Side-chain swaps in an antibody Fv directed at the protease Prp

The target is the ribosomal processing cysteine protease Prp from Lactobacillaceae.

Target sequence (residues cited without a prefix): MINACLFRKDSRLSGFELSGHADSGEYGQDIVCAAVSVLSINTINSLEKLAGVVLEKELDDLNGGFMKVSVDDSDLDDPKVQLLLESLELGLRDIEISYHEYIHVK

Starting Fv (heavy chain H: and light chain L:, each numbered sequentially): VH: QVQLQESGPGLVKPSQTLSLTCSFSGFSLNSMVYAEGWIRQPSGKGLEWLAHILSRVLPNYNPSLKSRLTISKDTSKNQVSLKITSVTAADTAVYFCARIPLLKLAIDSWGQGTLVTVSS VL: DIQMTQSTSSLSASVGDRVTITCRASQSILGNLNWYQQKPGKAVKLLIYWADKLESGVPSRFSGSGSGTDYTLTISSLQQEDFATYFCQQLNFFTSTFGQGTKLEIK

Predicted complex (target, then binder):
């Protein structure tokens, strides 16, 4: 089960966290893992390269199943930042609709 | 603290299949945040990317070698494997496994490498 | 296929020198460019990722720059331990290519 959490400050999206195990060997789980990874990493790259923001990124090297990304408060009102984070939420919730047993979006 | 250890046959005869395994310690494999790969280096030559894998359904191969390569990932064993079919002397090299955090899209940890010699 | 070219195969320099190593992509790679250091008997070490981001634990004398097709690794004041072979690499979700390497030798 993959857990995706969207963070908010004053109704603005401020970041996200991915956690859980996605490598059960079951075909649906492997597809969801690949889709979530590419979508999430593309969003991080787009925030840095297209919106020009600096992100706080955390990765748990010991457990390997954790990634947390935060946008600095000074960048939250940027329309490009909100658009990219909203695009991520849209994509993750679409995956959840079809693959509810493999991903939960909060 | 992350350690990658290649294991291979050392010596392989021409036309046989070369099988390599990489064992990871100090972290658990997770296809959501990491990819893994294989690189080789013939003696006195440069680095050649062979393959990397995001998940079992998304392996990627060097196009010039694709027909002979199979990469696989077993997260329950914390291992990644590579097979190269129909080997020749041109496949003699040091073989490295690699960890690729998707946040960087770079190899942040390499194995020490294992020499494989293809000889009659 | 994206090809990565390091036009200089070897470079001689002295301790304290400023050294620049170049890498050219056959087409634009959007900054997904990494630099590695290789020494005999040691594990290959990541220096720079995303063209200009310094890997944790790498000395600040190393820096990267570039965009599109042209990328550089700079060592601002060469140290004895910096004599090694340096490789550039493009890496994305689907493919990777290394440059041929540049050997940095003591003068």
């Amino acid at each position: 089960m993959i857990n995706a959490c969207l963070f908010r400050k004053d109704s603005r999206l401020s970041g996200f966290e991915l956690s859980g195990h996605a490598d059960s060997g079951e075909y649906g789980q492997d597809i969801v893992c690949a889709a979530v990874s590419v979508l999430s990493i593309n969003t991080i790259n787009s925030l840095e390269k297209l919106a020009g923001v600096v992100l706080e990124k955390e990765l748990d090297d010991l457990n390997g199943g954790f990634m947390k990304v935060s946008v600095d408060d000074s960048d939250l009102d940027d329309p490009k930042v909100q658009l990219l984070l909203e695009s991520l939420e849209l994509g993750l919730r679409d995956i959840e609709i079809s693959y509810h047993e493999y991903i939960h979006v909060k | 603290q992350v350690q990658l250890q290649e294991s291979g046959p050392g010596l392989v005869k021409p036309s046989q299949t070369l099988s390599l395994t990489c064992s990871f310690s100090g972290f658990s494999l997770n296809s959501m945040v990491y990819a893994e790969g294989w690189i080789r280096q013939p003696s006195g030559k440069g680095l050649e990317w062979l393959a990397h894998i995001l998940s079992r359904v998304l392996p990627n191969y060097n196009p010039s070698l694709k027909s002979r390569l199979t990469i696989s990932k077993d997260t329950s064993k914390n291992q990644v494997s590579l097979k190269i079919t129909s080997v020749t002397a041109a496949d003699t090299a040091v073989y490295f496994c690699a960890r690729i955090p998707l946040l960087k899209l770079a190899i942040d940890s390499w194995g020490q490498g294992t020499l494989v010699t293809v000889s009659s | 296929d994206i090809q990565m070219t390091q036009s200089t195969s070897s470079l001689s320099a002295s301790v304290g020198d400023r050294v620049t190593i170049t890498c050219r992509a056959s087409q634009s790679i959007l900054g997904n460019l990494n630099w590695y250091q290789q020494k005999p008997g040691k594990a290959v070490k990541l220096l720079i990722y995303w063209a200009d981001k310094l890997e944790s634990g790498v000395p600040s004398r190393f820096s990267g720059s570039g965009s599109g097709t042209d990328y550089t690794l700079t060592i601002s004041s060469l140290q004895q331990e910096d004599f090694a072979t340096y490789f550039c690499q493009q890496l994305n979700f689907f493919t990777s290519t290394f440059g041929q390497g540049t050997k940095l030798e003591i003068k």

All structures and binding effects described here are computed predictions, and none is an experimental measurement.

(1) The first variant pairs H:p.Asn30Ser with H:p.Val33Leu in CDR-H1 and ranks level with the starting design, which remains the current lead. H:Asn30 rests against Gly64, whereas serine only grazes His21 and Ala22. The longer leucine trades Leu59 for Met67, another hydrophobic strand residue, and H:Met32 loses contact with Ser19.

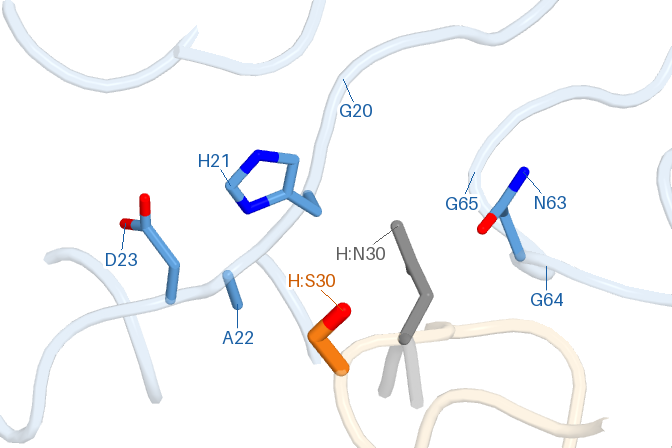
H:p.Asn30Ser near His21, Ala22 and Gly64, with the old side chain in gray, the new one in orange and target residues in blue. Dashes in these pictures mark polar contacts in a single prediction; the text counts only contacts that most of the models share.

(2) With H:p.Ser28Asn in CDR-H1 and H:p.Leu103Val in CDR-H3, predicted binding is essentially unchanged. Either residue at H:28 only skims the loop around Leu62. H:Leu103 spans Ile41, Ile44, Leu59 and Met67, while the shorter valine meets just Lys57 and Leu59. The hydrogen bond from H:Tyr34 to Asp61 also disappears, but new packing of H:Asn30 against His21 and Ala22 may offset the losses.

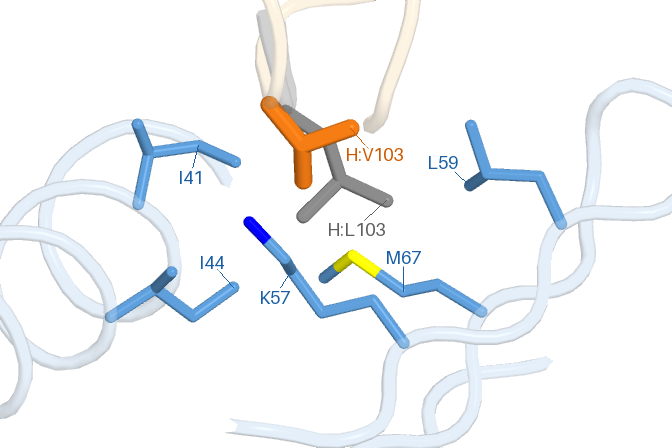
H:p.Leu103Val among Ile41, Ile44, Lys57, Leu59 and Met67.

(3) Combining H:p.Ser28Asn with H:p.Arg99Tyr in CDR-H3 leaves the ranking about where it was. H:Asn28 stays at the fringe of Leu62 and Asn63. H:Arg99 only brushes Asp61, and tyrosine finds no lasting partner, which suggests that this positive charge contributes little.

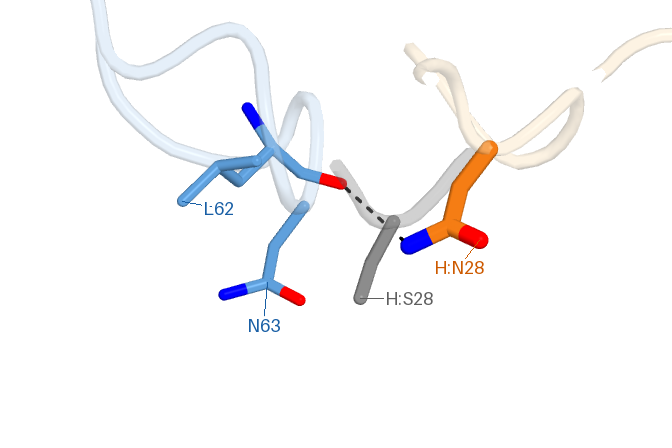
H:p.Ser28Asn beside Leu62 and Asn63.

(4) The single swap H:p.Leu103Ile is, by the model, about as likely to bind as the current lead. Isoleucine keeps Ile44, Leu59 and Met67 and exchanges Ile41 for Lys57, while H:Val33 loses Leu59. This patch between helix and strands appears to accept a differently branched hydrophobic side chain of the same size.

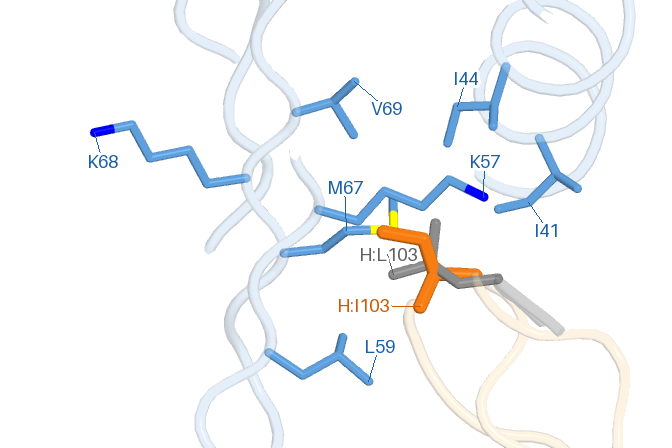
H:p.Leu103Ile with Ile41, Ile44, Lys57, Leu59 and Met67.

(5) H:p.Ser31Glu in CDR-H1 and H:p.Leu105Ile in CDR-H3 leave the modelled interaction about as strong as before. Glutamate gives up the hydrogen bonds of H:Ser31 to Asp23 and Ser37 and brings its negative charge close to Asp30. New backbone hydrogen bonds from H:Ser28 to Leu62 and Gly64 may compensate. H:Ile105, like the leucine it replaces, hardly reaches the helix at Asn45.

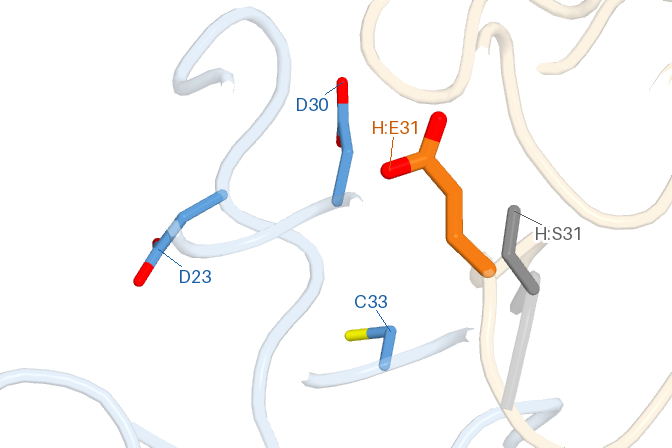
H:p.Ser31Glu near Asp23, Asp30 and Cys33.

(6) A variant carrying H:p.Ser31Tyr and, in CDR-H2, H:p.Arg56Asn ranks much the same as the current lead. Tyrosine replaces the serine's hydrogen bonds with packing against Gly64 and Gly65, whose lack of side chains can let a ring approach the backbone. Neutral asparagine forfeits the salt bridge from H:Arg56 to Asp30. H:Ser55, however, gains a hydrogen bond to the backbone of Asp30, possibly balancing that loss.

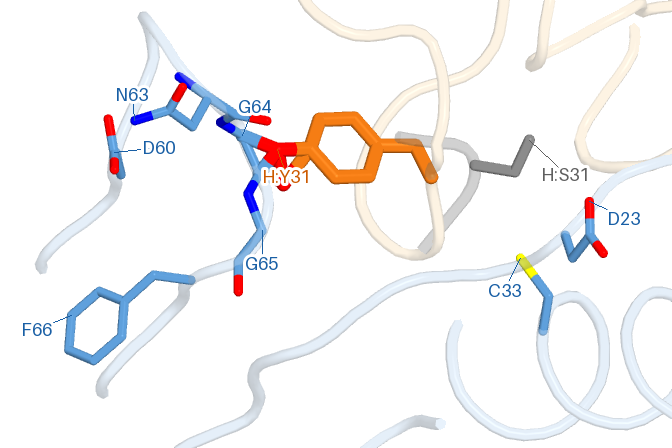
H:p.Ser31Tyr with Asp23, Gly64 and Gly65.

(7) H:p.Met32Ile in CDR-H1 makes no appreciable difference to predicted binding. Methionine reaches the strand residues Ile2, Leu18 and Ser19, whereas isoleucine lies against Leu18, Ala22 and Cys33. Both make a backbone hydrogen bond to Ser37, and one set of largely nonpolar contacts seems to stand in for the other.

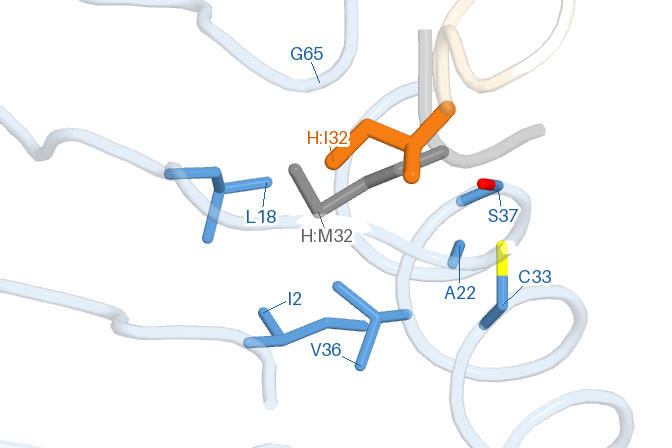
H:p.Met32Ile among Ile2, Leu18, Ala22, Cys33 and Ser37.

(8) With H:p.Val57Ile in CDR-H2 and H:p.Leu102Ser in CDR-H3, the Fv is predicted to bind more weakly. H:Val57 touches Tyr27, Asp30 and Ile31, and isoleucine loses Tyr27. H:Ser102 still meets Ile41 but offers it much less nonpolar surface than leucine, and H:Leu103 loses that residue too. Poorer coverage of Ile41 is a plausible cause, although the two swaps cannot be separated.

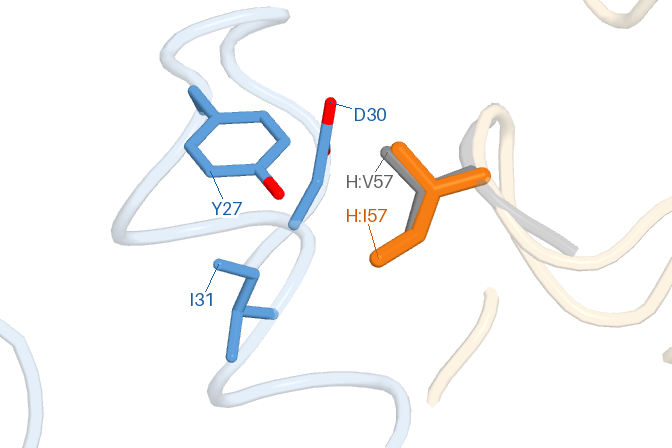
H:p.Val57Ile beside Tyr27, Asp30 and Ile31.

(9) H:p.Met32Val ranks worse than the current lead. The model cannot place this variant reliably, so its contacts are unknown. Since isoleucine is tolerated here, branching alone is an unlikely explanation, and valine may be too small for the pocket that methionine occupies beside Ile2 and Leu18.

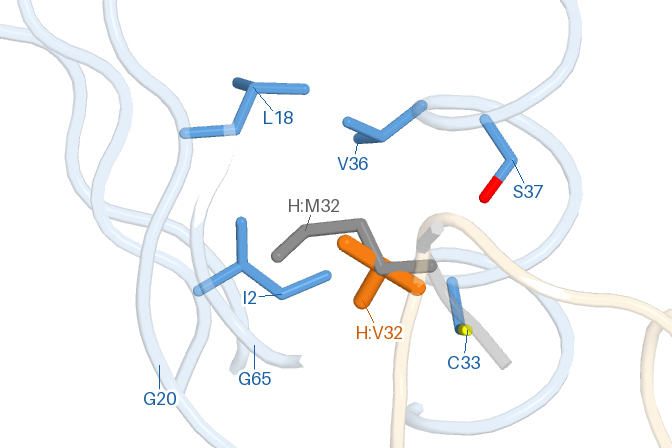
H:p.Met32Val with Ile2, Leu18, Val36 and Ser37.

(10) Together, H:p.Arg56Tyr and H:p.Leu103Lys make the Fv far less likely to bind, by the model. No dependable bound structure emerges, so any explanation rests on the old contacts. Tyrosine cannot keep the salt bridge to Asp30, and lysine would bring a charge to the hydrophobic patch around Ile44 and Leu59. Variant 6 tolerates losing that bridge, which casts suspicion on the lysine, but neither swap is tested alone.

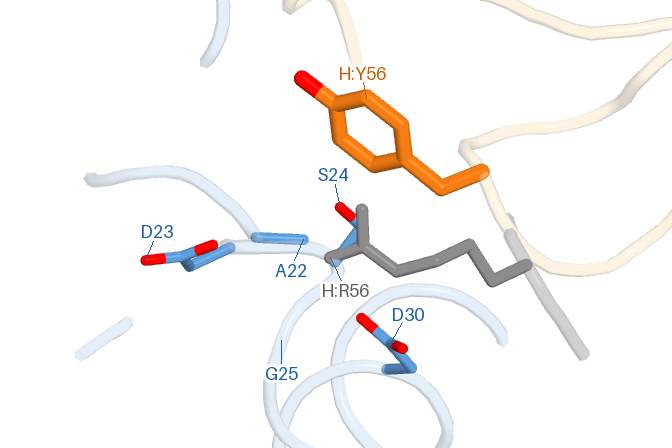
H:p.Arg56Tyr near Asp23, Ser24, Gly25 and Asp30.

(11) With H:p.Met32Phe and, in CDR-L1, L:p.Leu30Ile, the modelled interaction gets stronger, and both swaps pass into the current lead. Phenylalanine keeps the methionine's contacts and adds Ala22, Gly65 and Phe66. Nearby, H:Phe27 gains packing against Asp61 and H:Ser28 forms a backbone hydrogen bond with it, although H:Leu103 leaves Leu59 and Met67. L:Ile30 loses the backbone hydrogen bond that leucine makes to Lys49. Fuller occupation of the pocket by the aromatic ring is therefore the likelier source of the gain, though this pairing does not isolate it.

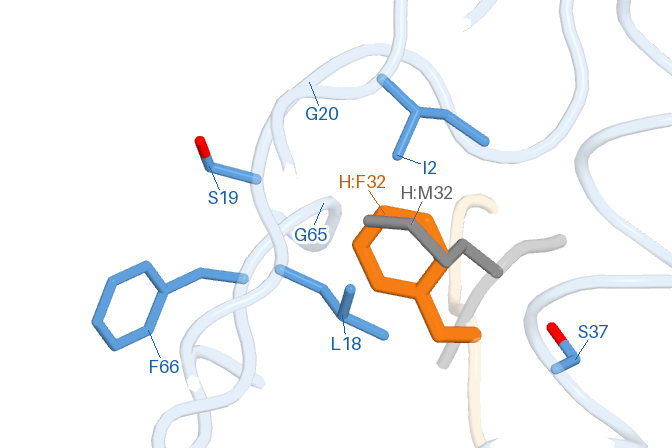
H:p.Met32Phe among Ile2, Leu18, Ser19, Gly65 and Phe66.

(12) The H:p.Val57Lys variant is predicted to bind more weakly than the new lead. Lysine retains contact with Asp30 but forms no salt bridge, and it loses Tyr27 and Ile31. Elsewhere, H:Phe32 loses Ile2 and H:Val33 loses Leu59, while H:Leu103 regains Leu59 and Met67. Despite the nearby acid, this site seems to reward the compact fit of valine over a flexible positive side chain.

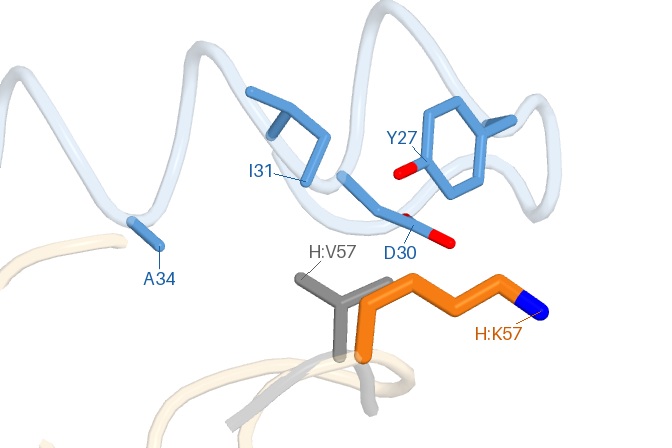
H:p.Val57Lys with Tyr27, Asp30, Ile31 and Ala34.

(13) H:p.Leu103Val, now made alone, ranks worse. Leucine lies against Ile41 and Ile44 on the helix, whereas valine touches only Leu59. H:Val33 also loses Ile41, and the backbone hydrogen bonds from H:Ser28 to Asp61 and from H:Asn30 to Gly65 disappear. The same swap is part of neutral variant 2, so its cost apparently depends on the surrounding sequence, perhaps through the way CDR-H1 is seated.

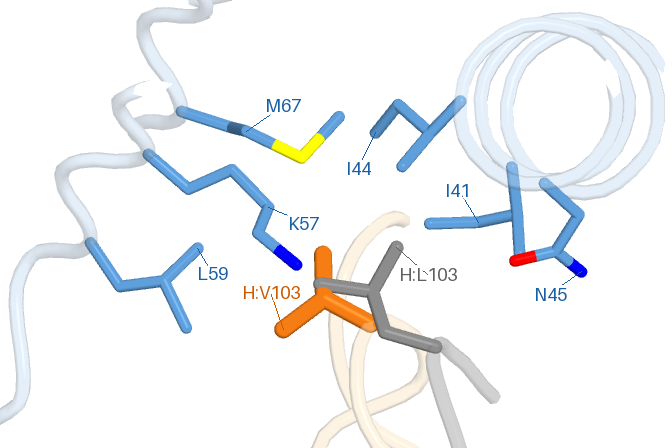
H:p.Leu103Val near Ile41, Ile44, Asn45 and Leu59.

(14) With H:p.Leu105Arg, the Fv is predicted to bind far more tightly and becomes the current lead. Leucine makes only glancing contact with Asn45, while arginine forms a hydrogen bond to it. A long side chain tipped with hydrogen-bond donors plausibly suits this polar helix residue better than leucine or isoleucine. The gain belongs to this swap alone, although one new bond may not explain its full size.

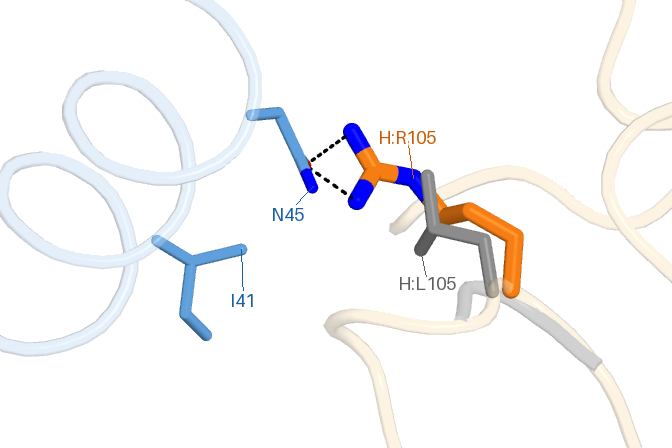
H:p.Leu105Arg beside Ile41 and Asn45.

(15) Pairing H:p.Val33Ile with H:p.Ser55Phe in CDR-H2 weakens the modelled interaction. Isoleucine keeps the valine's partners, Ile41, Leu59 and Met67. H:Ser55 only skims Asp30 and Ala34, whereas phenylalanine covers Ala34, Ser37 and Val38. However, H:Phe32 loses Phe66, H:Val57 loses Ile31 and H:Leu58 loses Ala34, suggesting that the combined bulk displaces neighboring contacts.

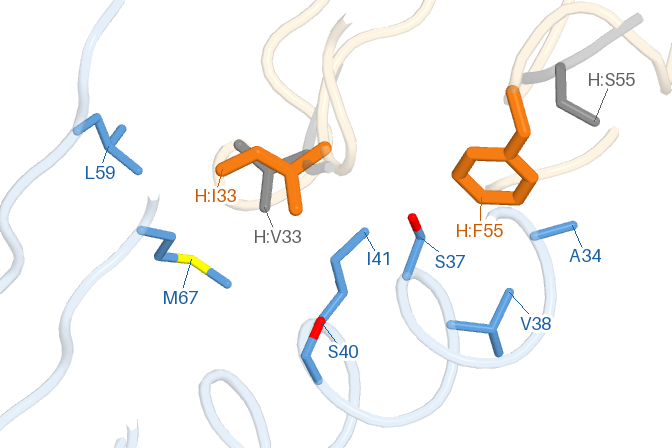
H:p.Val33Ile and H:p.Ser55Phe with Ala34, Ser37, Val38, Ile41, Leu59 and Met67.

(16) H:p.Ser55Phe combined with H:p.Pro101Asp in CDR-H3 ranks better, and both swaps join the current lead. The ring replaces the serine's marginal contacts with packing against Ala34 and Ser37 on the helix. H:Asn30 and H:Ser31 gain hydrogen bonds to His21 and H:Arg56 settles against Asp23, while H:Tyr34 loses its bond to Asp61. Neither proline nor aspartate at H:101 contacts the target consistently, so any effect there is presumably indirect. The contrast with variant 15 could reflect keeping H:Val33, adding H:Asp101 or both, and the phenylalanine cannot be credited alone.

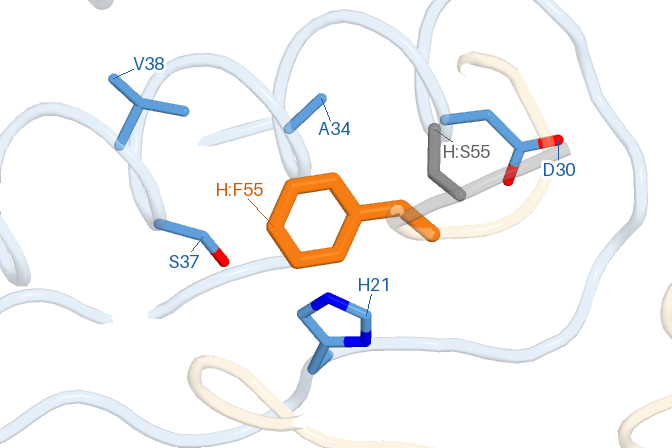
H:p.Ser55Phe near His21, Asp30, Ala34 and Ser37.

(17) H:p.Phe32Ser leaves the Fv far less likely to bind, by the model, and is not kept. Phenylalanine is surrounded by Ile2, Leu18, Ser19, His21, Gly65, Phe66 and Met67. Serine merely brushes Ser37 and Ile41 and lacks the backbone hydrogen bond to Ser37. Hydrogen bonds from H:Asn30 to the backbones of His21 and Gly65, and from H:Ser31 to His21, vanish as well. The ring thus appears both to fill the pocket and to hold the adjoining loop in place.

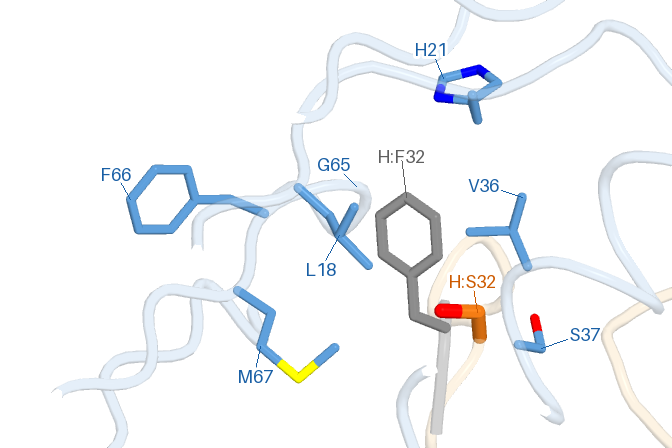
H:p.Phe32Ser among Leu18, His21, Ser37, Gly65, Phe66 and Met67.

The best design overall is variant 16, which carries H:p.Met32Phe, H:p.Ser55Phe, H:p.Pro101Asp, H:p.Leu105Arg and L:p.Leu30Ile. It ranks far better than the starting Fv, and its interface is predicted with confidence.

Final sequence: VH: QVQLQESGPGLVKPSQTLSLTCSFSGFSLNSFVYAEGWIRQPSGKGLEWLAHILFRVLPNYNPSLKSRLTISKDTSKNQVSLKITSVTAADTAVYFCARIDLLKRAIDSWGQGTLVTVSS VL: DIQMTQSTSSLSASVGDRVTITCRASQSIIGNLNWYQQKPGKAVKLLIYWADKLESGVPSRFSGSGSGTDYTLTISSLQQEDFATYFCQQLNFFTSTFGQGTKLEIK

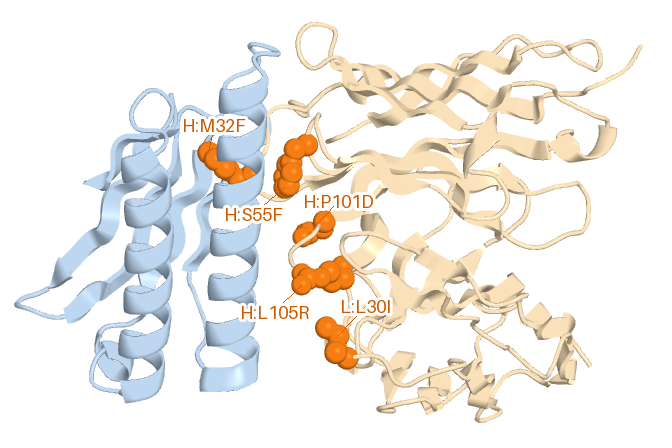
The whole final complex, with the target in pale blue, the binder in pale orange and side chains that differ from the start as orange spheres.

Against Prp, the predictions favor a large hydrophobic side chain at H:32, with phenylalanine the best supported, in the pocket lined by Ile2, Leu18 and Phe66. Around it, H:Ser28, H:Asn30 and H:Ser31 secure CDR-H1 through hydrogen bonds to Asp61, Gly65 and His21. The clearest single gain comes from arginine at H:105, a long hydrogen-bond donor facing Asn45. H:Val33, H:Leu102 and H:Leu103 supply aliphatic cover around Ile41, while compact H:Val57 fits against Asp30 and Ile31. H:Arg56 pairs with Asp23 and Asp30, though its charge appears dispensable in an earlier variant. Phenylalanine at H:55 is favored only in the combination that includes H:Val33 and H:Asp101.

The predictions disfavor small side chains at H:32, lysine at H:57 and, in the lead carrying H:Phe32, valine at H:103. On the less certain evidence of paired swaps, they also argue against polar or charged residues at H:102 and H:103, which face the target's hydrophobic surface.